Researcher: The target is protein-glutamate methylesterase/protein-glutamine glutaminase, possibly just one domain of it.

Target sequence: MAEANIMIVEDEVLFAKDLKDLLESWGYTVPALVSTGEEAIEKAGEMKPDLVLMDIVLKGGMDGIESADLIRTRFKIPVVYLTAYADDETVQRAKITEPYGYVLKPLEERDLHVTLEIALYMYAKYGVRTKEN

Starting minibinder sequence: NKFSELRKVFFSGSSEKRREYVEFIIKKVKSLSEDEQEEFKFLRKIFFQVYISHPNISEEELADILKFARDNEDFPSSDKIIDILIKLWKILKQ

Folding the sequences together gives this model.
Amino acid sequence: MAEANIMIVEDEVLFAKDLKDLLESWGYTVPALVSTGEEAIEKAGEMKPDLVLMDIVLKGGMDGIESADLIRTRFKIPVVYLTAYADDETVQRAKITEPYGYVLKPLEERDLHVTLEIALYMYAKYGVRTKEN
Amino acid sequence: NKFSELRKVFFSGSSEKRREYVEFIIKKVKSLSEDEQEEFKFLRKIFFQVYISHPNISEEELADILKFARDNEDFPSSDKIIDILIKLWKILKQ
């Protein structure tokens, strides 16, 4: 089981707290819960999480796809999308950003857990995030 | 149905690839034991998620990810199902 810092970007407060509790029950650390794409970029730059779990549809001016692309390109942090919509134009836009995974709502815990584990594994082994520690 | 939606995204715009996928699945599913069918359903979902997220991934990288996922879920350490999915990948990438 990977030990990782995962930032959650979700504008539904109770759902975000449920996600945090779930991820922590699997051994992840959730250092931040944010609700907008702009806030997500700021916090990702400050905290440098290992992965961002991003709702595609966010309230405000910047959607999750725009935010994820900036987080990926500026900070080289992998993004896993959380979405209610699998086959609309939003999913097609998300596909172009080459995310490390998708999780569909309503959420199945097994699907989320496995998707996060695979994303962290792929990033650690094949991604660009490197650290000579 | 989450799997049906992922499969629709995977086959967007290609009825030939869908036909080849269906023929391959029908042939292979008939020969699988109940335990093998359960592993196949699990790894097939991972296969489609990887294909959508990383369509240009190498066969070696795909096999590595499928082995990681299999082992993470405590399925038997046989490569039988993974080998089937790698063959499917080759068919779909032609």

Modeller: All structures and binding effects here come from prediction, not measurement.

Researcher: Would I46K+H54N+I65S+F75D give me a better binder than I have now?

Modeller: No, it is predicted to be worse. In the parent, I46 lies against target V114 and I118, H54 against target Y100 and M122, and I65 against M122, while F75 only grazes target R110. The mutant has no reliable pose. Charged or polar groups probably suit that largely greasy surface poorly, but I cannot single out one substitution.

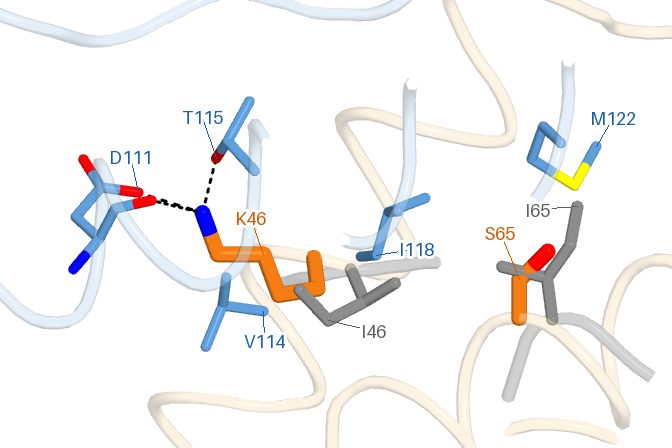
I46K and I65S near target V114, I118 and M122, with old side chains in gray, new ones in orange and target residues in blue. These views use one predicted model apiece and draw its polar contacts as dashes; the text follows the consensus of the predictions, so the two can differ.

Researcher: Is E61L harmful or helpful to the complex?

Modeller: Harmful, by prediction. E61, on binder helix 4, rests against target Y126. Leucine might seem a natural partner for an aromatic ring, but the mutant cannot be placed with confidence, and the contacts offer no reason.

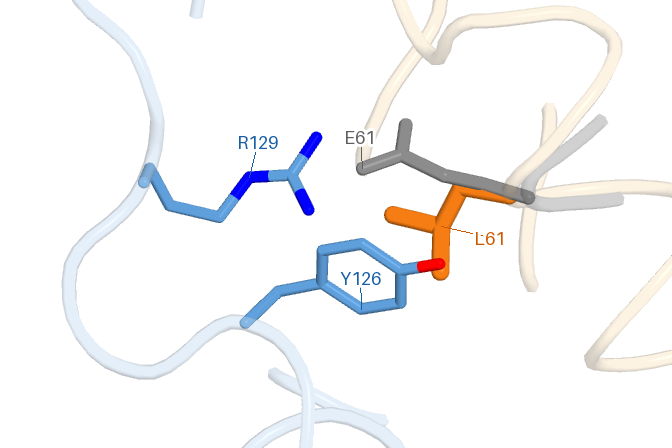
E61L beside target Y126 and R129.

Researcher: Assume K2R is introduced. Is binding predicted to drop?

Modeller: No, it is predicted to stay level. Binder K2 hydrogen-bonds to the backbone of target L104 and P106 and forms a salt bridge with target D111. Arginine keeps the positive charge, but the pose is uncertain, so those links may not survive. The parent stays.

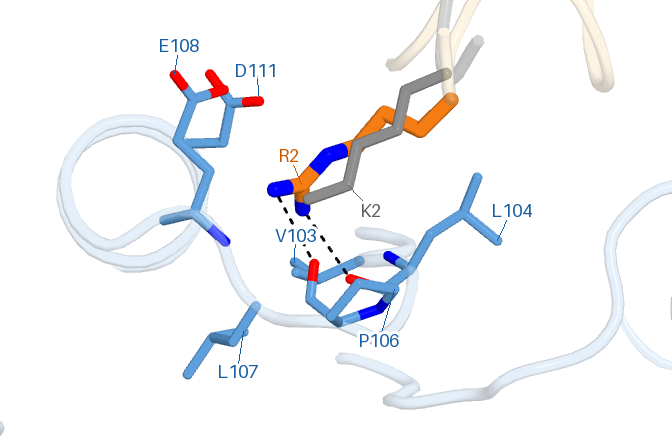
K2R near target L104, P106 and D111.

Researcher: In short, what is the expected effect of F42Y on binding?

Modeller: Essentially none is expected. F42, on binder helix 3, touches target R110 and V114. Tyrosine keeps only V114, while binder S53 gains a hydrogen bond to the backbone of target P99. The extra hydroxyl seems tolerated, but is not carried forward.

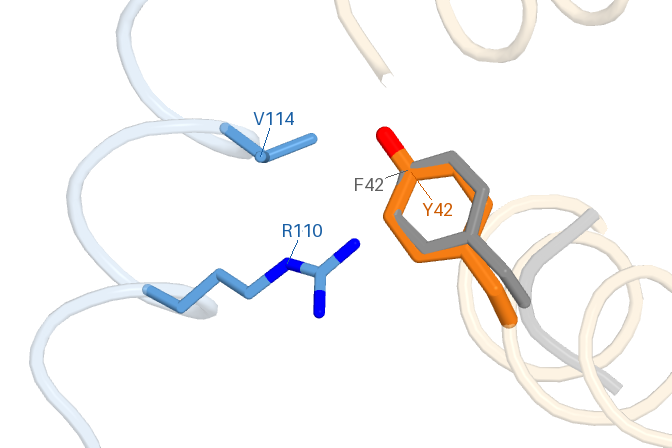
F42Y beside target R110 and V114.

Researcher: How does K8F+V9I+A69Y+E73R affect recognition of the target?

Modeller: Predicted recognition suffers. The parent has salt bridges from K8 to target D87 and from E73 to target R110. V9 meets target V91, and A69 brushes target I118. No dependable pose emerges for the mutant. It removes the charge at 8, reverses it at 73 and adds bulk at 69, any of which could matter.

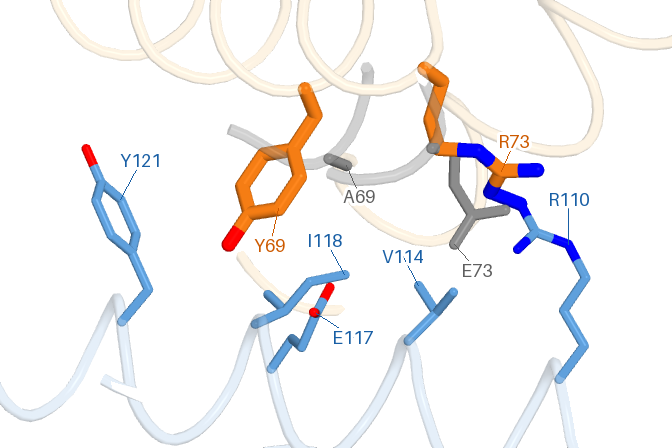
E73R and A69Y with target R110, V114, E117, I118 and Y121.

Researcher: Would ordering S53K get me a better binder?

Modeller: No, a worse one, on prediction. S53, on binder helix 3, makes only glancing contact with the target stretch from E98 to Y102. Lysine could in principle reach E98, but the pose is unresolved. A long, charged side chain may be hard to accommodate there.

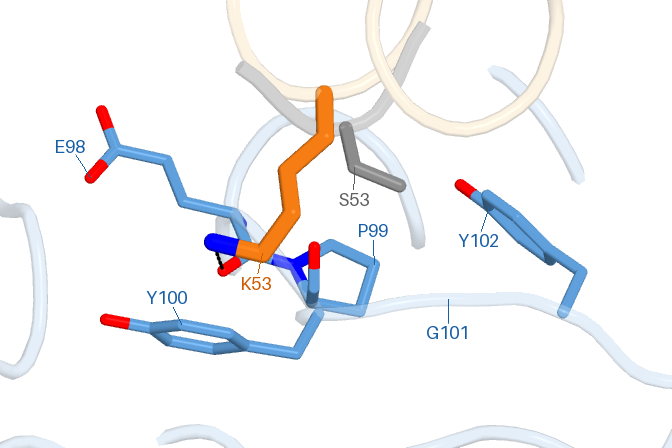
S53K beside target E98, P99, Y100, G101 and Y102.

Researcher: Does I52V help or harm the complex?

Modeller: Neither; it is modelled as roughly neutral. Binder I52 leans on target Y102, whereas the shorter valine meets target K95. Binder K2 also loses its backbone hydrogen bonds to the target, suggesting they are not decisive. Isoleucine stays.

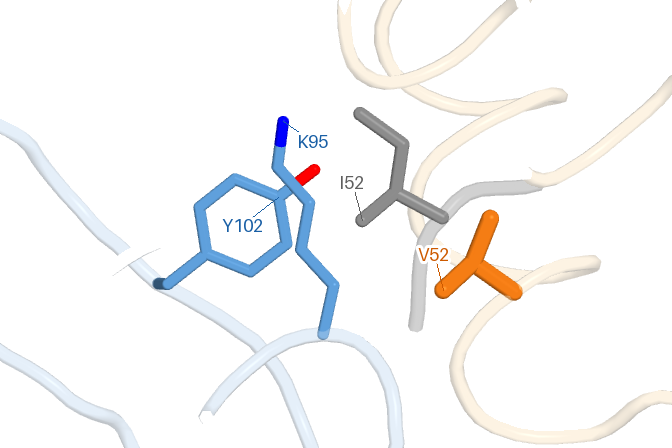
I52V with target K95 and Y102.

Researcher: With F42W+I46T+A69P+N72S, is binding predicted to drop?

Modeller: Yes, it is predicted to drop. The parent's F42 and I46 cover target V114, while A69 and N72 skim target I118 and E117. The mutant's placement is unreliable. Threonine offers less hydrophobic surface, tryptophan needs more room and proline can break helix 4, so there are several suspects.

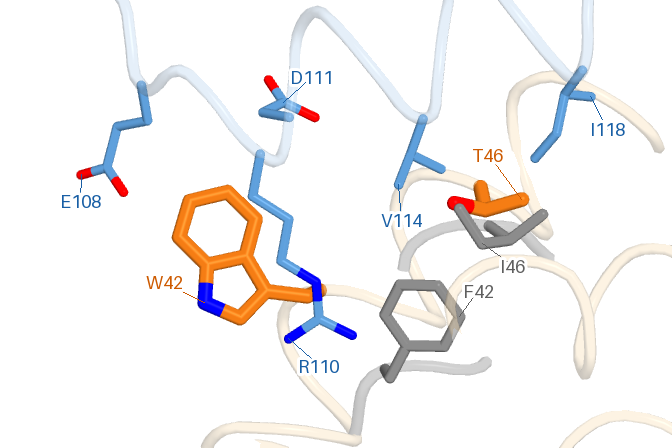
F42W and I46T near target R110, V114 and I118.

Researcher: What effect should I expect from F68L?

Modeller: It is expected to diminish binding. The ring of F68, on binder helix 4, lies across target E117, I118 and Y121. Leucine gives no trustworthy pose. It is still hydrophobic, so I infer that the ring's size and flat shape matter.

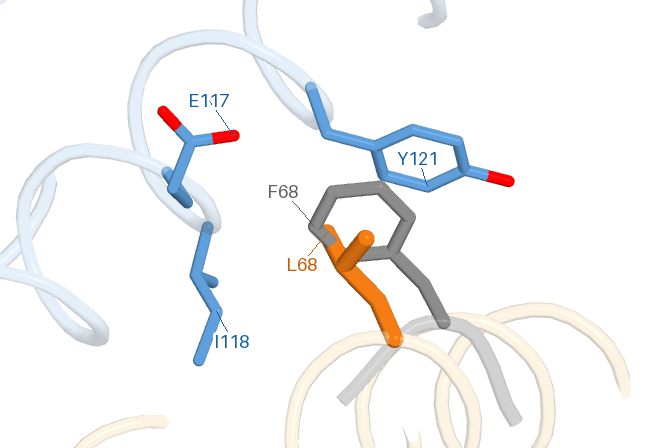
F68L against target E117, I118 and Y121.

Researcher: How well does the K2L+Q49M+D64E+F68L mutant recognise the target?

Modeller: Less well than the parent, by prediction, and its pose is uncertain. Leucine cannot make K2's salt bridge, and Q49 only grazes target Y102 and T115. Binder D64 hydrogen-bonds to target Y121 and Y126 and pairs with target K125, an arrangement the longer glutamate might upset. F68L is unfavorable alone, though, so the others may not be to blame.

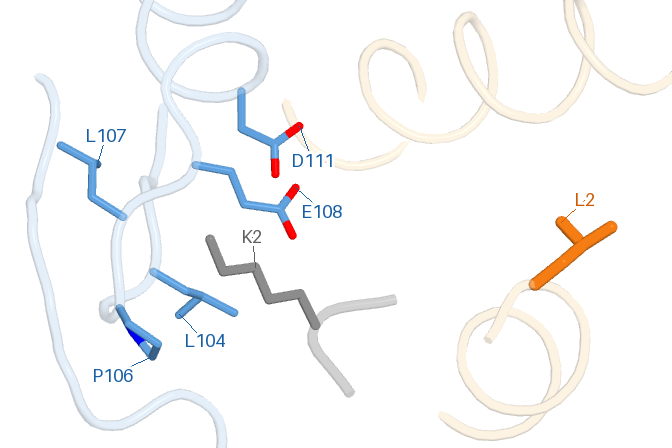
K2L near target L104, P106 and D111, with the mutant laid onto the parent's pose.

Researcher: Would S53F give me a better binder?

Modeller: Yes, a far better one, as predicted. Where serine hardly reaches the target, phenylalanine nestles against target V91, K95, P99 and Y102. Binder H54 gains contact with target E98 and a hydrogen bond to the P99 backbone, and binder V9 meets target D88, although binder I52 leaves Y102. The ring appears to fill a mostly nonpolar hollow, which would also explain why lysine suits it poorly. This mutant becomes the parent.

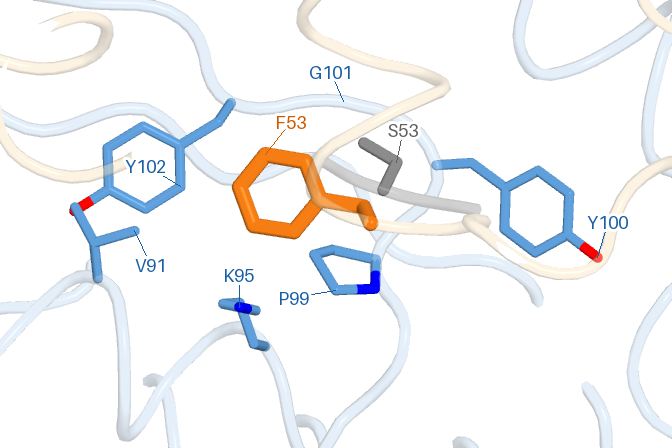
S53F among target V91, K95, P99 and Y102.

Researcher: Is F3Y+F42A+H54F+E73Q harmful or helpful?

Modeller: It is predicted to be harmful. Binder Y3 sits more firmly on target L104, but A42 loses target V114. F54 reaches target R129 while giving up E98 and the P99 hydrogen bond. Q73 turns the salt bridge with target R110 into a hydrogen bond. The losses plausibly outweigh the gains, though I cannot apportion them.

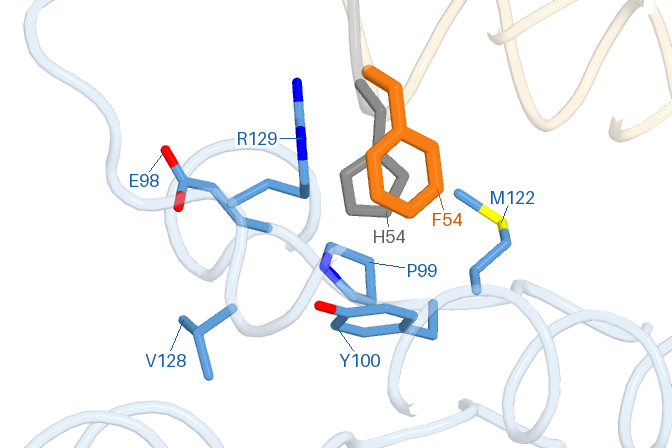
H54F with target E98, P99, Y100, M122 and R129.

Researcher: Assume Q49N is introduced. Does predicted binding fall?

Modeller: Yes, it falls. In this parent, Q49 on helix 3 hydrogen-bonds to the backbone of target Y102, and asparagine does too. Binder K45 gains a salt bridge with target E108, and binder D64 loses its packing on target Y126. These shifts do not clearly explain the drop; perhaps the shorter side chain makes its bond with poorer geometry.

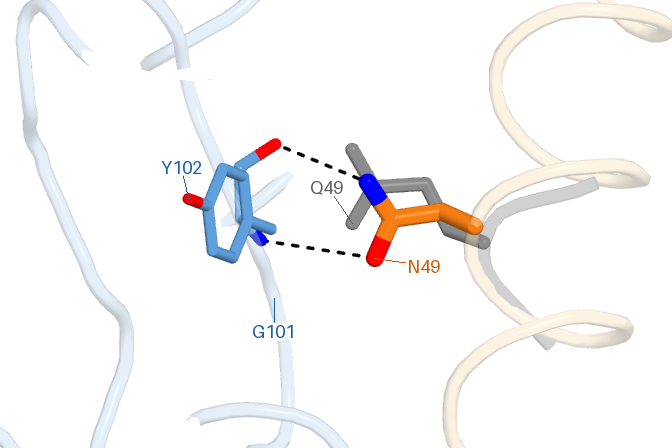
Q49N beside target G101 and Y102.

Researcher: What is the expected effect of Q49N+H54F+F68K+E73K?

Modeller: It is expected to diminish binding greatly. N49 keeps its hydrogen bond, but F54 loses the one to target P99. K68 retains only target Y121, leaving E117 and I118, and K73 puts a positive charge against target R110. Binder D64 also loses Y121 and its salt bridge with target K125, which binder E61 takes over. The damage is probably shared.

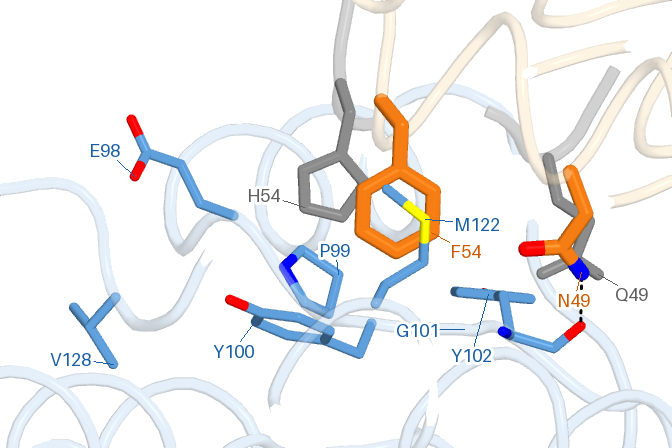
H54F and Q49N near target P99, Y100, Y102 and M122.

Researcher: What does F42V+D64F+F68W+A69V do to recognition?

Modeller: Recognition suffers badly in the prediction. F64 has no stable target contact, so aspartate's links to target Y121, K125 and Y126 vanish. W68 keeps only target E117. V42 shifts from target V114 to R110, and V69 from target I118 to V114. Binder helix 1 gains contacts, but binder F53 loses target K95. The whole binder seems to sit differently, and no substitution is isolated.

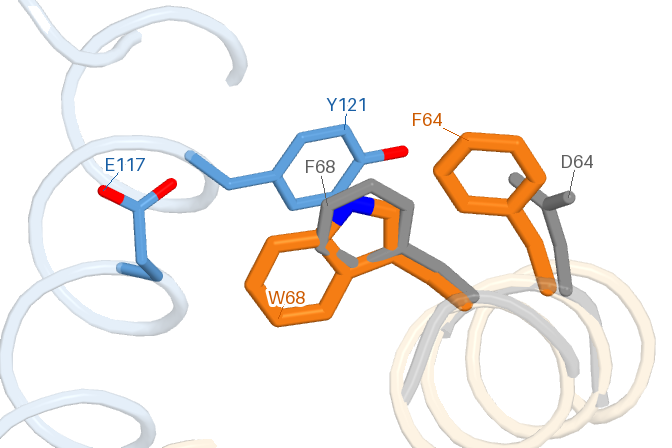
F68W and D64F near target E117 and Y121, with the parent laid onto the mutant's pose.

Researcher: Would ordering I57Y get me a better binder?

Modeller: No, the prediction is an equivalent one. I57, in the binder loop before helix 4, just brushes target M122. Tyrosine spreads over target M122, Y126 and R129, while binder D64 loses its packing on Y126. More contact does not necessarily mean a better design, and the parent stays.

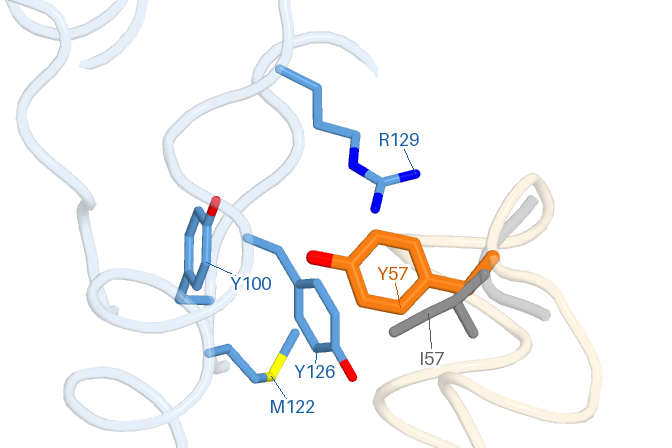
I57Y with target M122, Y126 and R129.

Researcher: Is H54F alone helpful or harmful?

Modeller: Very harmful, in the prediction. Phenylalanine keeps target Y100 and M122, but loses E98 and cannot make histidine's hydrogen bond to the P99 backbone. Binder D64 and I65 also slip off target Y126. This loop position seems to need a ring that can hydrogen-bond. The earlier F3Y+F42A+H54F+E73Q mutant loses less, so these effects do not simply add.

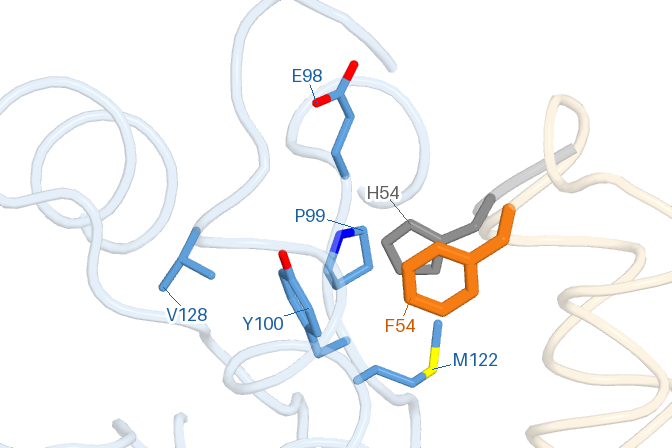
H54F beside target E98, P99, Y100 and M122.

Researcher: If Q49F is introduced, is binding predicted to drop?

Modeller: Yes, it is predicted to drop sharply, and no credible pose remains. Phenylalanine cannot reproduce glutamine's hydrogen bond to the target Y102 backbone, and may crowd the site. Since asparagine also falls short, both polarity and reach probably count.

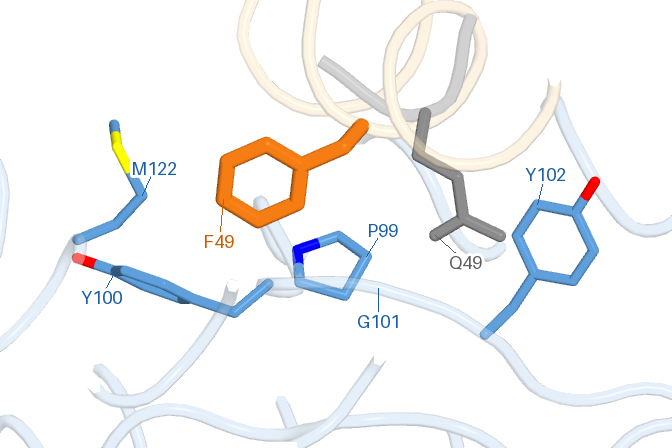
Q49F near target Y100, G101, Y102 and M122.

Researcher: What effect is expected from R19K+R44F+I57Y+E61A?

Modeller: It is expected to enhance binding. Binder positions 19 and 44 have no lasting target contact before or after. Y57 lies on target M122 and Y126, A61 still touches Y126, and binder V50 gains M122. Meanwhile, binder K2 loses its packing on target L104, and V9 loses target D88 and V91. I57Y alone is neutral, so alanine may be making room for the tyrosine, but no mutant separates that from the other substitutions. All are carried forward.

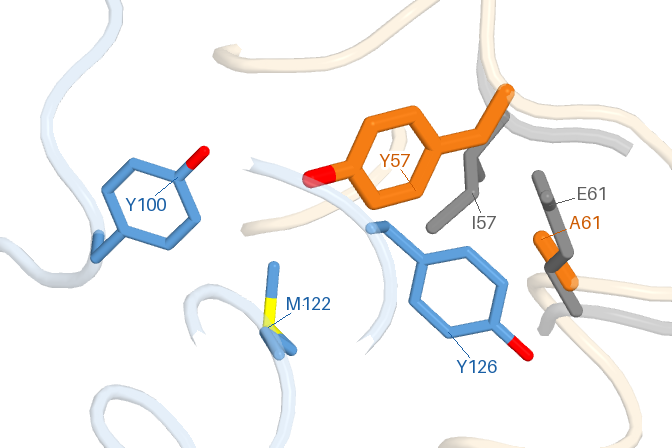
I57Y and E61A near target Y100, M122 and Y126.

Researcher: Which design is best overall?

Modeller: That one, carrying R19K+R44F+S53F+I57Y+E61A. It is predicted to be far better than the start, with a confidently modelled interface.

Final sequence: NKFSELRKVFFSGSSEKRKEYVEFIIKKVKSLSEDEQEEFKFLFKIFFQVYIFHPNYSEEALADILKFARDNEDFPSSDKIIDILIKLWKILKQ

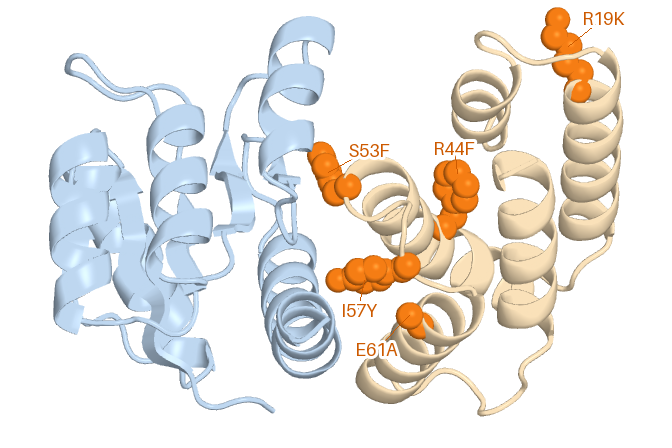
The final complex, with the target pale blue, the binder pale orange and side chains that differ from the start as orange spheres.

Researcher: What does this target want from a binder?

Modeller: The predictions favor an interface carried by binder helices 3 and 4 and the loop between them. Along the target stretch from K95 to Y102, they favor phenylalanine at binder 53, the clearest single gain, with Q49 and H54 hydrogen-bonding to the target backbone.

Over target V114, I118, Y121 and M122, they favor hydrophobic cover from binder F42, I46, V50, I65 and especially the ring of F68. At the edges, binder K45 pairs with target D111, E73 with target R110, and D64 with target K125, Y121 and Y126. Those charges look worth keeping, as does Y57 with A61 beside target Y126, though that evidence comes from combined substitutions.

The predictions disfavor lysine at binder 53, leucine at 61 or 68, a shorter amide at 49, and above all phenylalanine at 49 or 54, where it removes a hydrogen bond to the target backbone.